The target was phosphoribosyl-dephospho-CoA transferase from Rhizobium.

Target sequence: MFADHPRLQSEPFVLEWSRRGWPLISRRPEPGERIGISVGLPLPPNAGKKRLSLVVQEHQIQSVDRPPTLNSVDHRAPSGWLPTLRTLDSLASRHGIEARVFGSLGWSVITGLNYLTATSDLDFLFYFHRDTNLVSLVEDLARIESAAPMRLDGELIRSDGAGVNWREFDGATGDVLVKSISGATMSAPAVFRDGGALQ

Starting nanobody, numbered sequentially along the chain: QVQLVESGGGLVQPGGSLRLSCAASGIISSNNTMGWYRQAPGKQRELVARSSSGAPPEYADSVKGRFTISRDNDKSTVYLQMNSLKPEDTAVYYCNIFNRYWRTLVRLGSWGQGTQVTVSS

Predicted starting complex, target first:
Amino acid sequence: MFADHPRLQSEPFVLEWSRRGWPLISRRPEPGERIGISVGLPLPPNAGKKRLSLVVQEHQIQSVDRPPTLNSVDHRAPSGWLPTLRTLDSLASRHGIEARVFGSLGWSVITGLNYLTATSDLDFLFYFHRDTNLVSLVEDLARIESAAPMRLDGELIRSDGAGVNWREFDGATGDVLVKSISGATMSAPAVFRDGGALQ
Amino acid sequence: QVQLVESGGGLVQPGGSLRLSCAASGIISSNNTMGWYRQAPGKQRELVARSSSGAPPEYADSVKGRFTISRDNDKSTVYLQMNSLKPEDTAVYYCNIFNRYWRTLVRLGSWGQGTQVTVSS
């Protein structure tokens, strides 16, 4: 897996990552990364809580996937999180949107290692579409968070992969920060909602 | 989980034609980069043709004018029309989809079985 990355072969978890075939996470390129695909290897907290950076070539990539589905993460979540997770899954179903979990809970599911701490957020992705009522969705998210035992760190993901934080969208009186793999721009909430070219 | 199925390979004589197909099953983004790669024995896998949303197709120099990539975005399918085949086109052909969105999981490793193309003189 990492034969072309000799510095990484000395890291404590790299052999296990290679043996297990666990995925990496896409990231924006750092300065000086001009060719290839920028990815990260997120170490668990007990391994120093860092993300190892790699640049890989397309021919080395077997597959790309979205993070684990919201309805597949219960077995790694704290028991006190389960009512919130079920409520979020129901919300996604009512809006007809796909929900995924990333961050600490997502990596706990992927690897079986413990990424969660006492202060972890629930990091999730809501993949909306043109018919999604985003105003109603974020109002419901605010109500769910008010009763939740953790902070909801959710991204509203447009069909082209651009994202906006749900709380920023909910409170917007002006432009919101639209994030993508290529960078970040400011945009009106309606322009974000209605944008995105099918390619 | 997205699954890719390559098809259309076979044995042809020099100068012949084949059309490869790659269909994705499962949920994929509408904004993607799909491509064909090939690997001959003892060589590194190489890009043959790439189709990205909003950009012209890319081709390896060795296949320009002979191969044509096309795609059906509604079916998440990419095709490779291969004309004027030569013995040096003999390889296992693979397709892949590279959606490079923020927070996308990337798995390194061997690709699937691919589809064998053999051009025998």
């Amino acid at each position: 897996m990492f034969a072309d990355h000799p510095r990484l072969q000395s890291e404590p978890f790299v052999l296990e990552w290679s043996r297990r075939g666990w995925p990496l996470i896409s990231r924006r390129p750092e300065p000086g990364e001009r060719i290839g695909i920028s990815v990260g290897l997120p170490l668990p907290p007990n391994a120093g809580k860092k993300r190892l950076s790699l640049v890989v070539q397309e021919h080395q990539i077997q597959s790309v996937d979205r993070p684990p589905t919201l309805n597949s993460v219960d077995h790694r979540a704290p028991s006190g999180w389960l009512p919130t997770l079920r409520t979020l899954d129901s919300l996604a179903s009512r809006h007809g949107i796909e929900a995924r979990v990333f961050g600490s809970l997502g990596w706990s599911v992927i690897t079986g290692l413990n990424y969660l701490t006492a202060t972890s957020d629930l990091d999730f992705l809501f993949y909306f579409h043109r018919d999604t009522n985003l105003v109603s969705l974020v109002e419901d998210l605010a109500r769910i968070e008010s009763a939740a035992p953790m902070r909801l760190d959710g991204e509203l993901i447009r069909s082209d992969g651009a994202g906006v934080n749900w709380r920023e969208f909910d409170g917007a009186t002006g432009d919101v920060l639209v994030k993508s793999i290529s960078g970040a721009t400011m945009s009106a909430p309606a322009v974000f909602r209605d944008g995105g070219a099918l390619q | 989980q997205v699954q890719l199925v390559e098809s259309g390979g076979g044995l042809v004589q020099p100068g012949g034609s084949l059309r490869l197909s790659c269909a994705a099953s499962g949920i994929i983004s509408s904004n993607n980069t799909m491509g064909w790669y090939r690997q001959a024995p003892g060589k590194q896998r190489e890009l043959v043709a790439r189709s990205s949303s909003g950009a012209p197709p890319e081709y390896a120099d060795s296949v320009k004018g002979r191969f044509t990539i096309s795609r059906d975005n509604d079916k998440s399918t990419v095709y490779l029309q291969m004309n004027s085949l030569k013995p040096e086109d003999t390889a296992v052909y693979y397709c892949n989809i590279f959606n490079r969105y923020w927070r996308t999981l990337v798995r390194l490793g061997s690709w699937g079985q691919g589809t064998q193309v053999t051009v025998s003189s």

All structures and outcomes below were computed predictions, and none was confirmed by experiment.

The first candidate placed I27T+F98W on the binder: predicted binding was about flat against the starting design, which remained the reference. In CDR3, F98 had rested against target E58 and I61; tryptophan kept E58 but exchanged I61 for target I37 and V64. In CDR1, I27 had only grazed target R66 and E98, and threonine found no lasting partner. Gains and losses may have cancelled.

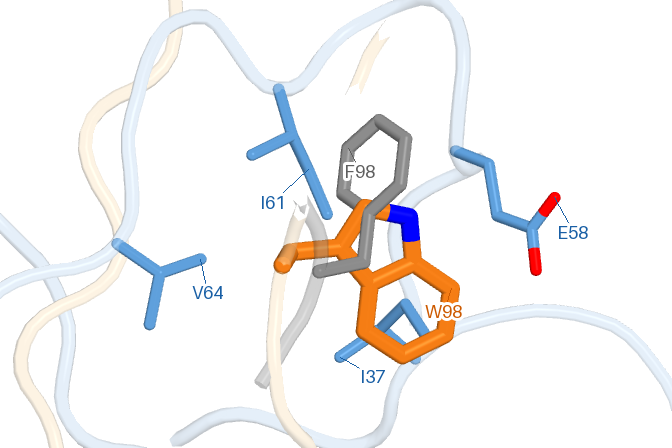
F98W with target I37, E58, I61 and V64, showing the old side chain in gray, the new one in orange and target residues in blue. These views use one predicted model apiece and draw its polar contacts as dashes; the discussion ignores those that don't recur across predictions.

After S30R+L108R, predicted affinity for the target was lower, and the reference stood. CDR1 position 30 was peripheral with either side chain. In CDR3, L108 had nestled among target M1, L24, V56, Q60 and I61. Arginine hydrogen-bonded to the target M1 backbone and reached F2, but left Q60 and I61. A charge in this largely hydrophobic patch was the likelier cost, although neither mutation was tested alone.

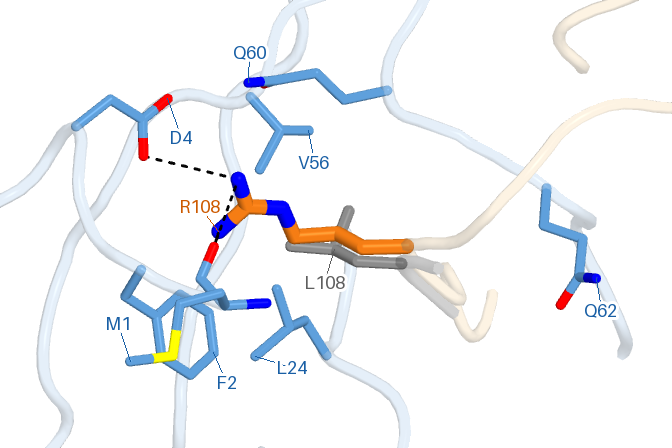
L108R among target M1, F2, L24, V56 and Q60.

Under the N31F variant, interaction with the target was predicted to be essentially unaffected. N31, in CDR1, had lain against target D160, whereas phenylalanine merely brushed target V64. The D160 contact apparently mattered little, and the mutation was not kept.

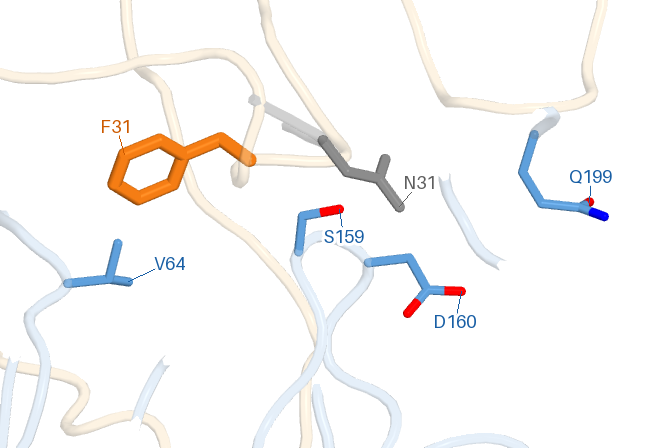
N31F near target V64, S159, D160 and Q199.

The T104G candidate was predicted to gain affinity and became the reference. This CDR3 position hydrogen-bonded to target S26 through its backbone both before and after. The difference appeared nearby: binder Y101 moved from target D160 and G161 to V64, D65 and R66, while binder S29 lost its bond to the target S159 backbone. Glycine allows backbone angles that threonine resists, so it may have let the loop settle into a better fit.

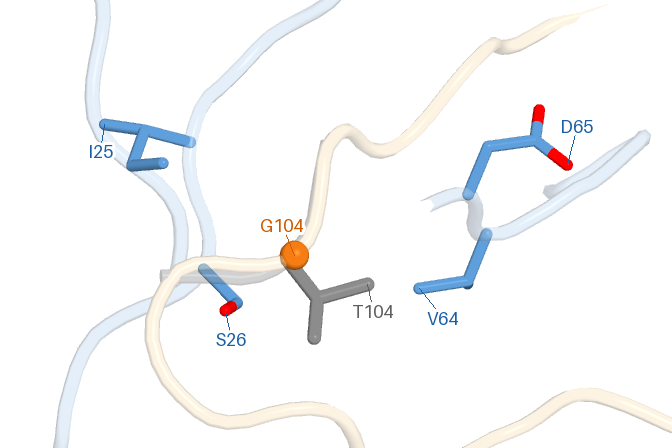
T104G beside target I25, S26, V64 and D65.

The binder carrying R103K+L105I roughly matched the reference in modelled binding, so this CDR3 pair was set aside. R103 had touched target F102 and L125 and formed a salt bridge with E155. Lysine retained only F102 of these and sat near the like charge of target R51. Isoleucine at 105 preserved most of leucine's contacts, including the backbone bond to target D65, but lost target R66. The contacts did not explain why these losses cost so little.

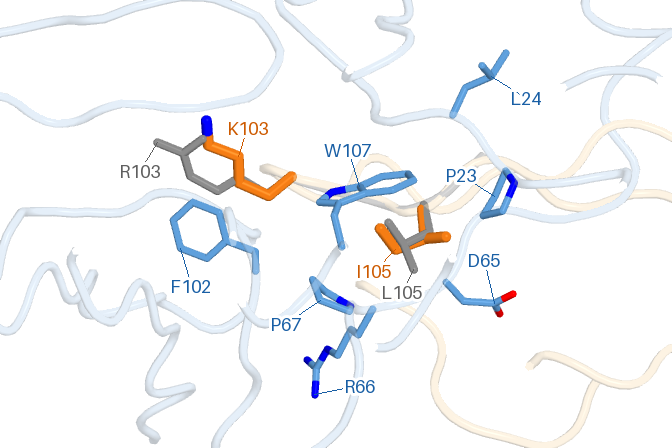
R103K+L105I with target P23, D65, R66, P67, F102 and W107.

Against the reference, S29P+F98E was predicted to make a far poorer binder and was discarded. CDR1 position 29 went from no stable contact to a glancing one with target R66. Binder F98 had covered target E58, I61 and V64; glutamate gave up that packing and put a negative charge beside E58. Repulsion and lost hydrophobic contact were plausible causes, though the proline could have contributed.

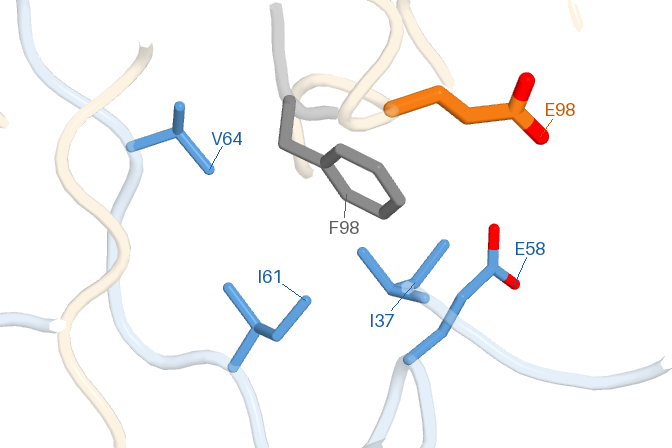
F98E facing target I37, E58, I61 and V64.

With Y101F+L105I on the binder, predicted binding went up, and both mutations joined T104G in the reference. Phenylalanine stayed against target V64, D65 and R66, though the backbone bond from position 101 to target S26 disappeared. Isoleucine held target P23, P67 and W107 while releasing R66 and I110. Elsewhere, binder Q1 gained a hydrogen bond to target S63, binder I27 met target R66, and binder N99 bonded to the target V64 backbone. The benefit may have come from this wider adjustment, and it could not be assigned to either mutation alone.

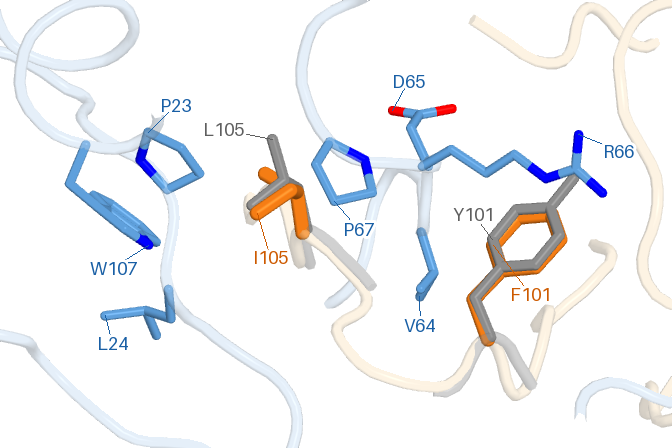
Y101F+L105I with target P23, V64, D65, R66, P67 and W107.

After R100P+R103K, computed affinity was far lower, and neither mutation was kept. In CDR3, R100 had leaned on target I181, while proline met target I37 instead. Lysine at 103 still reached target F102 and L125 but lacked the E155 salt bridge. The recently gained contacts of binder Q1, I27 and N99 also vanished, suggesting a disturbance beyond the mutated sites.

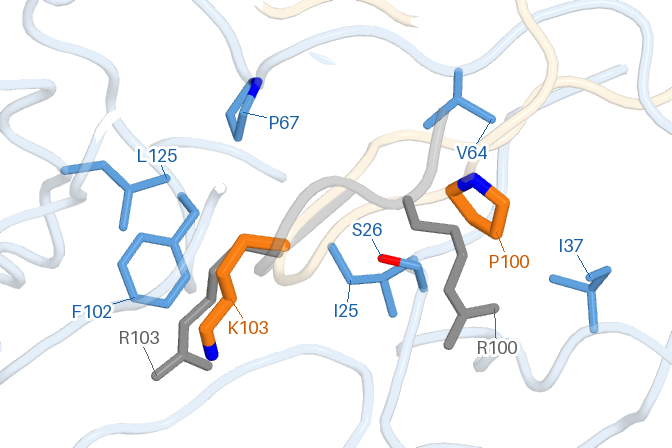
R100P+R103K with target S26, I37, V64, F102 and L125.

Under R103K alone, interaction with the target was predicted to be disfavoured, so the reference kept arginine. Lysine held target F102 but lost L125 and the salt bridge to E155, and neighbouring binder W102 lost its own hydrogen bond to E155. Positive charge seemed insufficient here without arginine's longer reach and broad guanidinium group. The earlier neutral result with R103K+L105I suggested that the cost depended on the surrounding loop or could be offset.

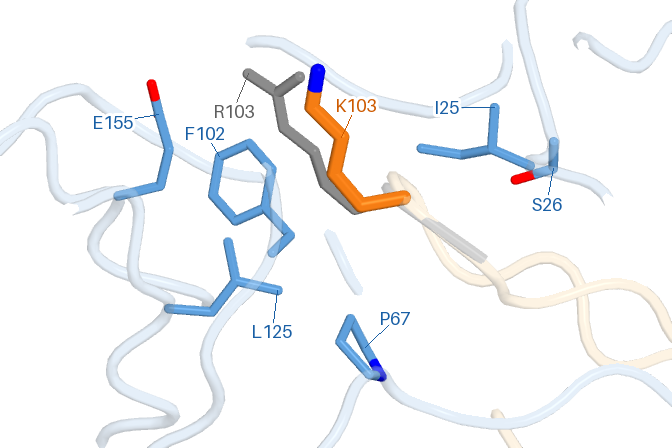
R103K beside target F102, L125 and E155.

The R100P+S110Q candidate was expected to lose a great deal of affinity and was dropped. CDR3 position 110 bonded to target Q62 through its backbone with either side chain. Proline at 100 left target I181 without finding another firm partner, and binder Q1 and I27 parted from target D65 and R66, respectively. The contacts made proline the stronger suspect.

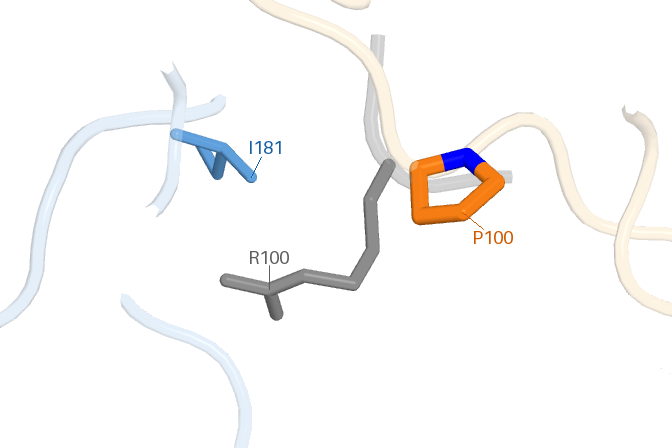
R100P with target I181.

The binder carrying R100P+R107S fell far short of the reference in predicted binding and was not retained. Proline again exchanged target I181 for I37. Serine at CDR3 position 107 preserved the backbone bonds to target Q62 and S63, but lost arginine's contact with target P23 and its salt bridge to D65. Either mutation could have hurt, and their shares remained unresolved.

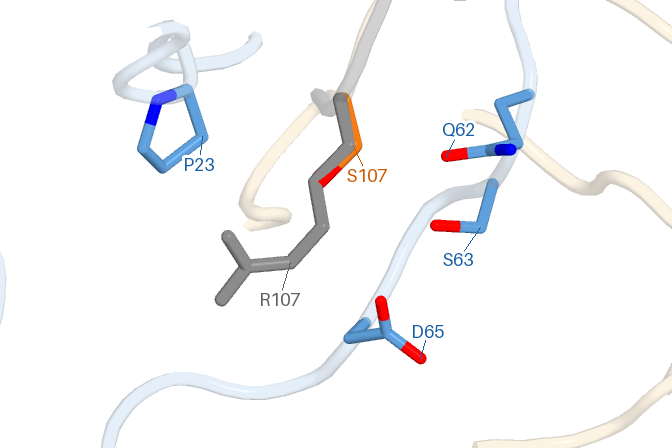
R107S alongside target P23, Q62, S63 and D65.

Against the reference, R103M was predicted to give a poorer binder, and arginine stayed. Methionine, long but uncharged, touched target I25 and F102 while giving up L125 and the E155 salt bridge. As with lysine, binder W102 lost its contact with target R28 and its hydrogen bond to E155. Hydrophobic length apparently could not replace arginine's charged tip.

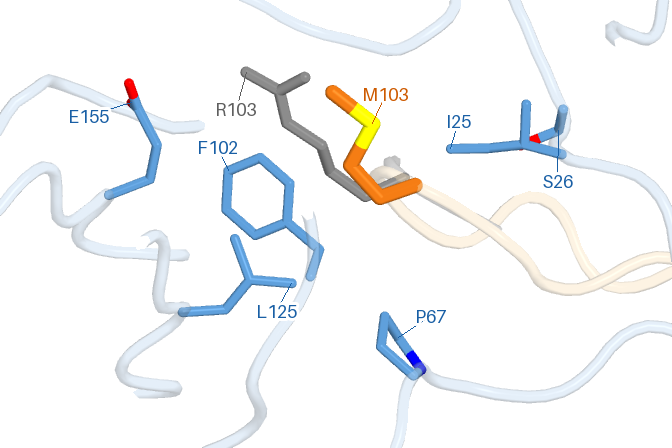
R103M near target I25, F102, L125 and E155.

With G109A on the binder, modelled binding went sharply down, leaving the reference unchanged. This CDR3 position kept its backbone bond to target Q60, and the added methyl group pressed against target Q62. However, binder S110 lost its backbone bond to Q62, and binder W111 lost its bond to the target I61 backbone. Even a small side chain seemed to crowd this stretch, adding a contact at the expense of its neighbours' hydrogen bonds.

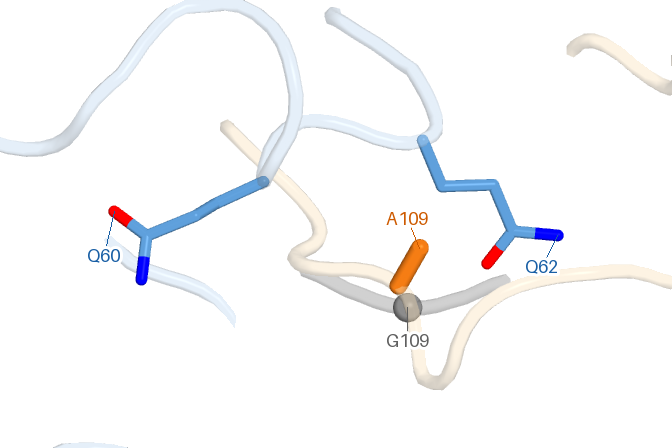
G109A next to target Q60 and Q62.

After R103K+G109A, expected affinity was far lower, and the pair was rejected. Lysine again lost target L125 and E155, while alanine retained the backbone bond to target Q60. Binder F98 also parted from target E58, and binder W102 from target R28. Each mutation had been unfavourable alone, and combining them brought no rescue. Alanine did not press on target Q62 this time, so glycine's backbone freedom may have mattered as well as its size.

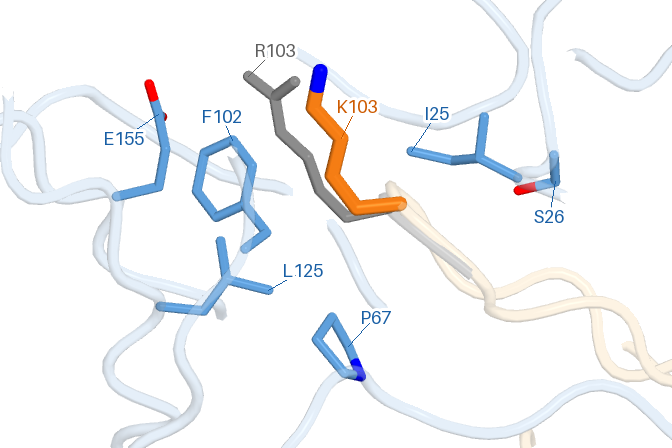
R103K with target I25, S26, P67, F102, L125 and E155.

Under the F98W variant, interaction with the target was predicted to be disfavoured, and phenylalanine stayed. Tryptophan kept target E58 but lost I61, and binder Q1 lost its bond to target S63. In the first candidate, tryptophan had also reached target I37 and V64. The absence of that compensation here may explain the different outcome.

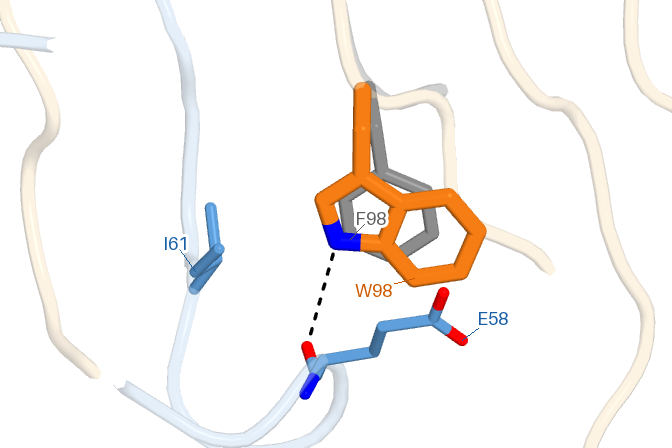
F98W beside target E58 and I61.

The R100P candidate was predicted to lose affinity heavily and was not adopted. Arginine's contact with target I181 gave way to faint contacts with V64 and I181, while binder Q1 lost target S63 and D65, and binder I27 lost target R66. Proline alone was thus enough for a large predicted loss, consistent with every pair that contained it. Its ring restricts the backbone and removes the amide hydrogen, which probably distorted CDR3.

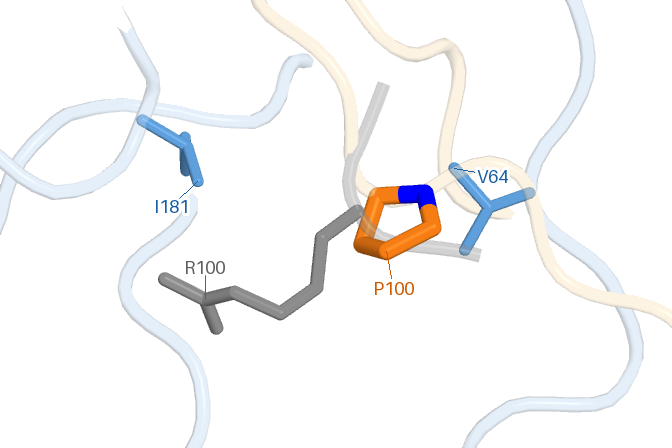
R100P near target V64 and I181.

The best design overall carried Y101F+T104G+L105I. It was predicted to bind far better than the starting nanobody, with moderate confidence in the modelled interface.

Final sequence: QVQLVESGGGLVQPGGSLRLSCAASGIISSNNTMGWYRQAPGKQRELVARSSSGAPPEYADSVKGRFTISRDNDKSTVYLQMNSLKPEDTAVYYCNIFNRFWRGIVRLGSWGQGTQVTVSS

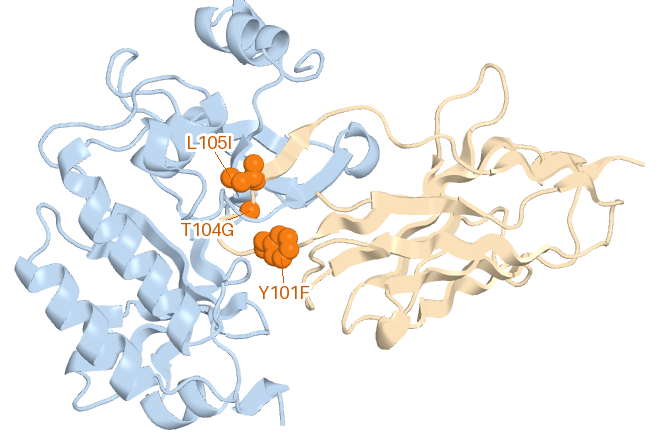
The whole final complex, with the target in pale blue, the binder in pale orange and the side chains changed by Y101F+T104G+L105I as orange spheres.

The predictions favoured a binder that gripped this target mainly through CDR3. Binder residues 104 to 110 laid backbone hydrogen bonds along target L24, S26, Q60, Q62, S63 and D65, with glycine preferred over threonine at 104 and over alanine at 109. Hydrophobic side chains filled in around them: binder F98 against target E58 and I61, F101 against target V64 to R66, I105 against target P23, P67 and W107, and V106 and L108 against the patch around target L24 and I61.

Among charged positions, the predictions preferred arginine at binder 103, where it combined contact with target F102 and L125 with a salt bridge to E155. Binder R107 paired with target D65 and binder R50 with target E58, though neither was tested in isolation. The clearest things to avoid were proline at 100 and alanine at 109, followed by lysine or methionine at 103 and tryptophan at 98 in the final loop. Paired mutations also argued, less directly, against glutamate at 98 and arginine at 108.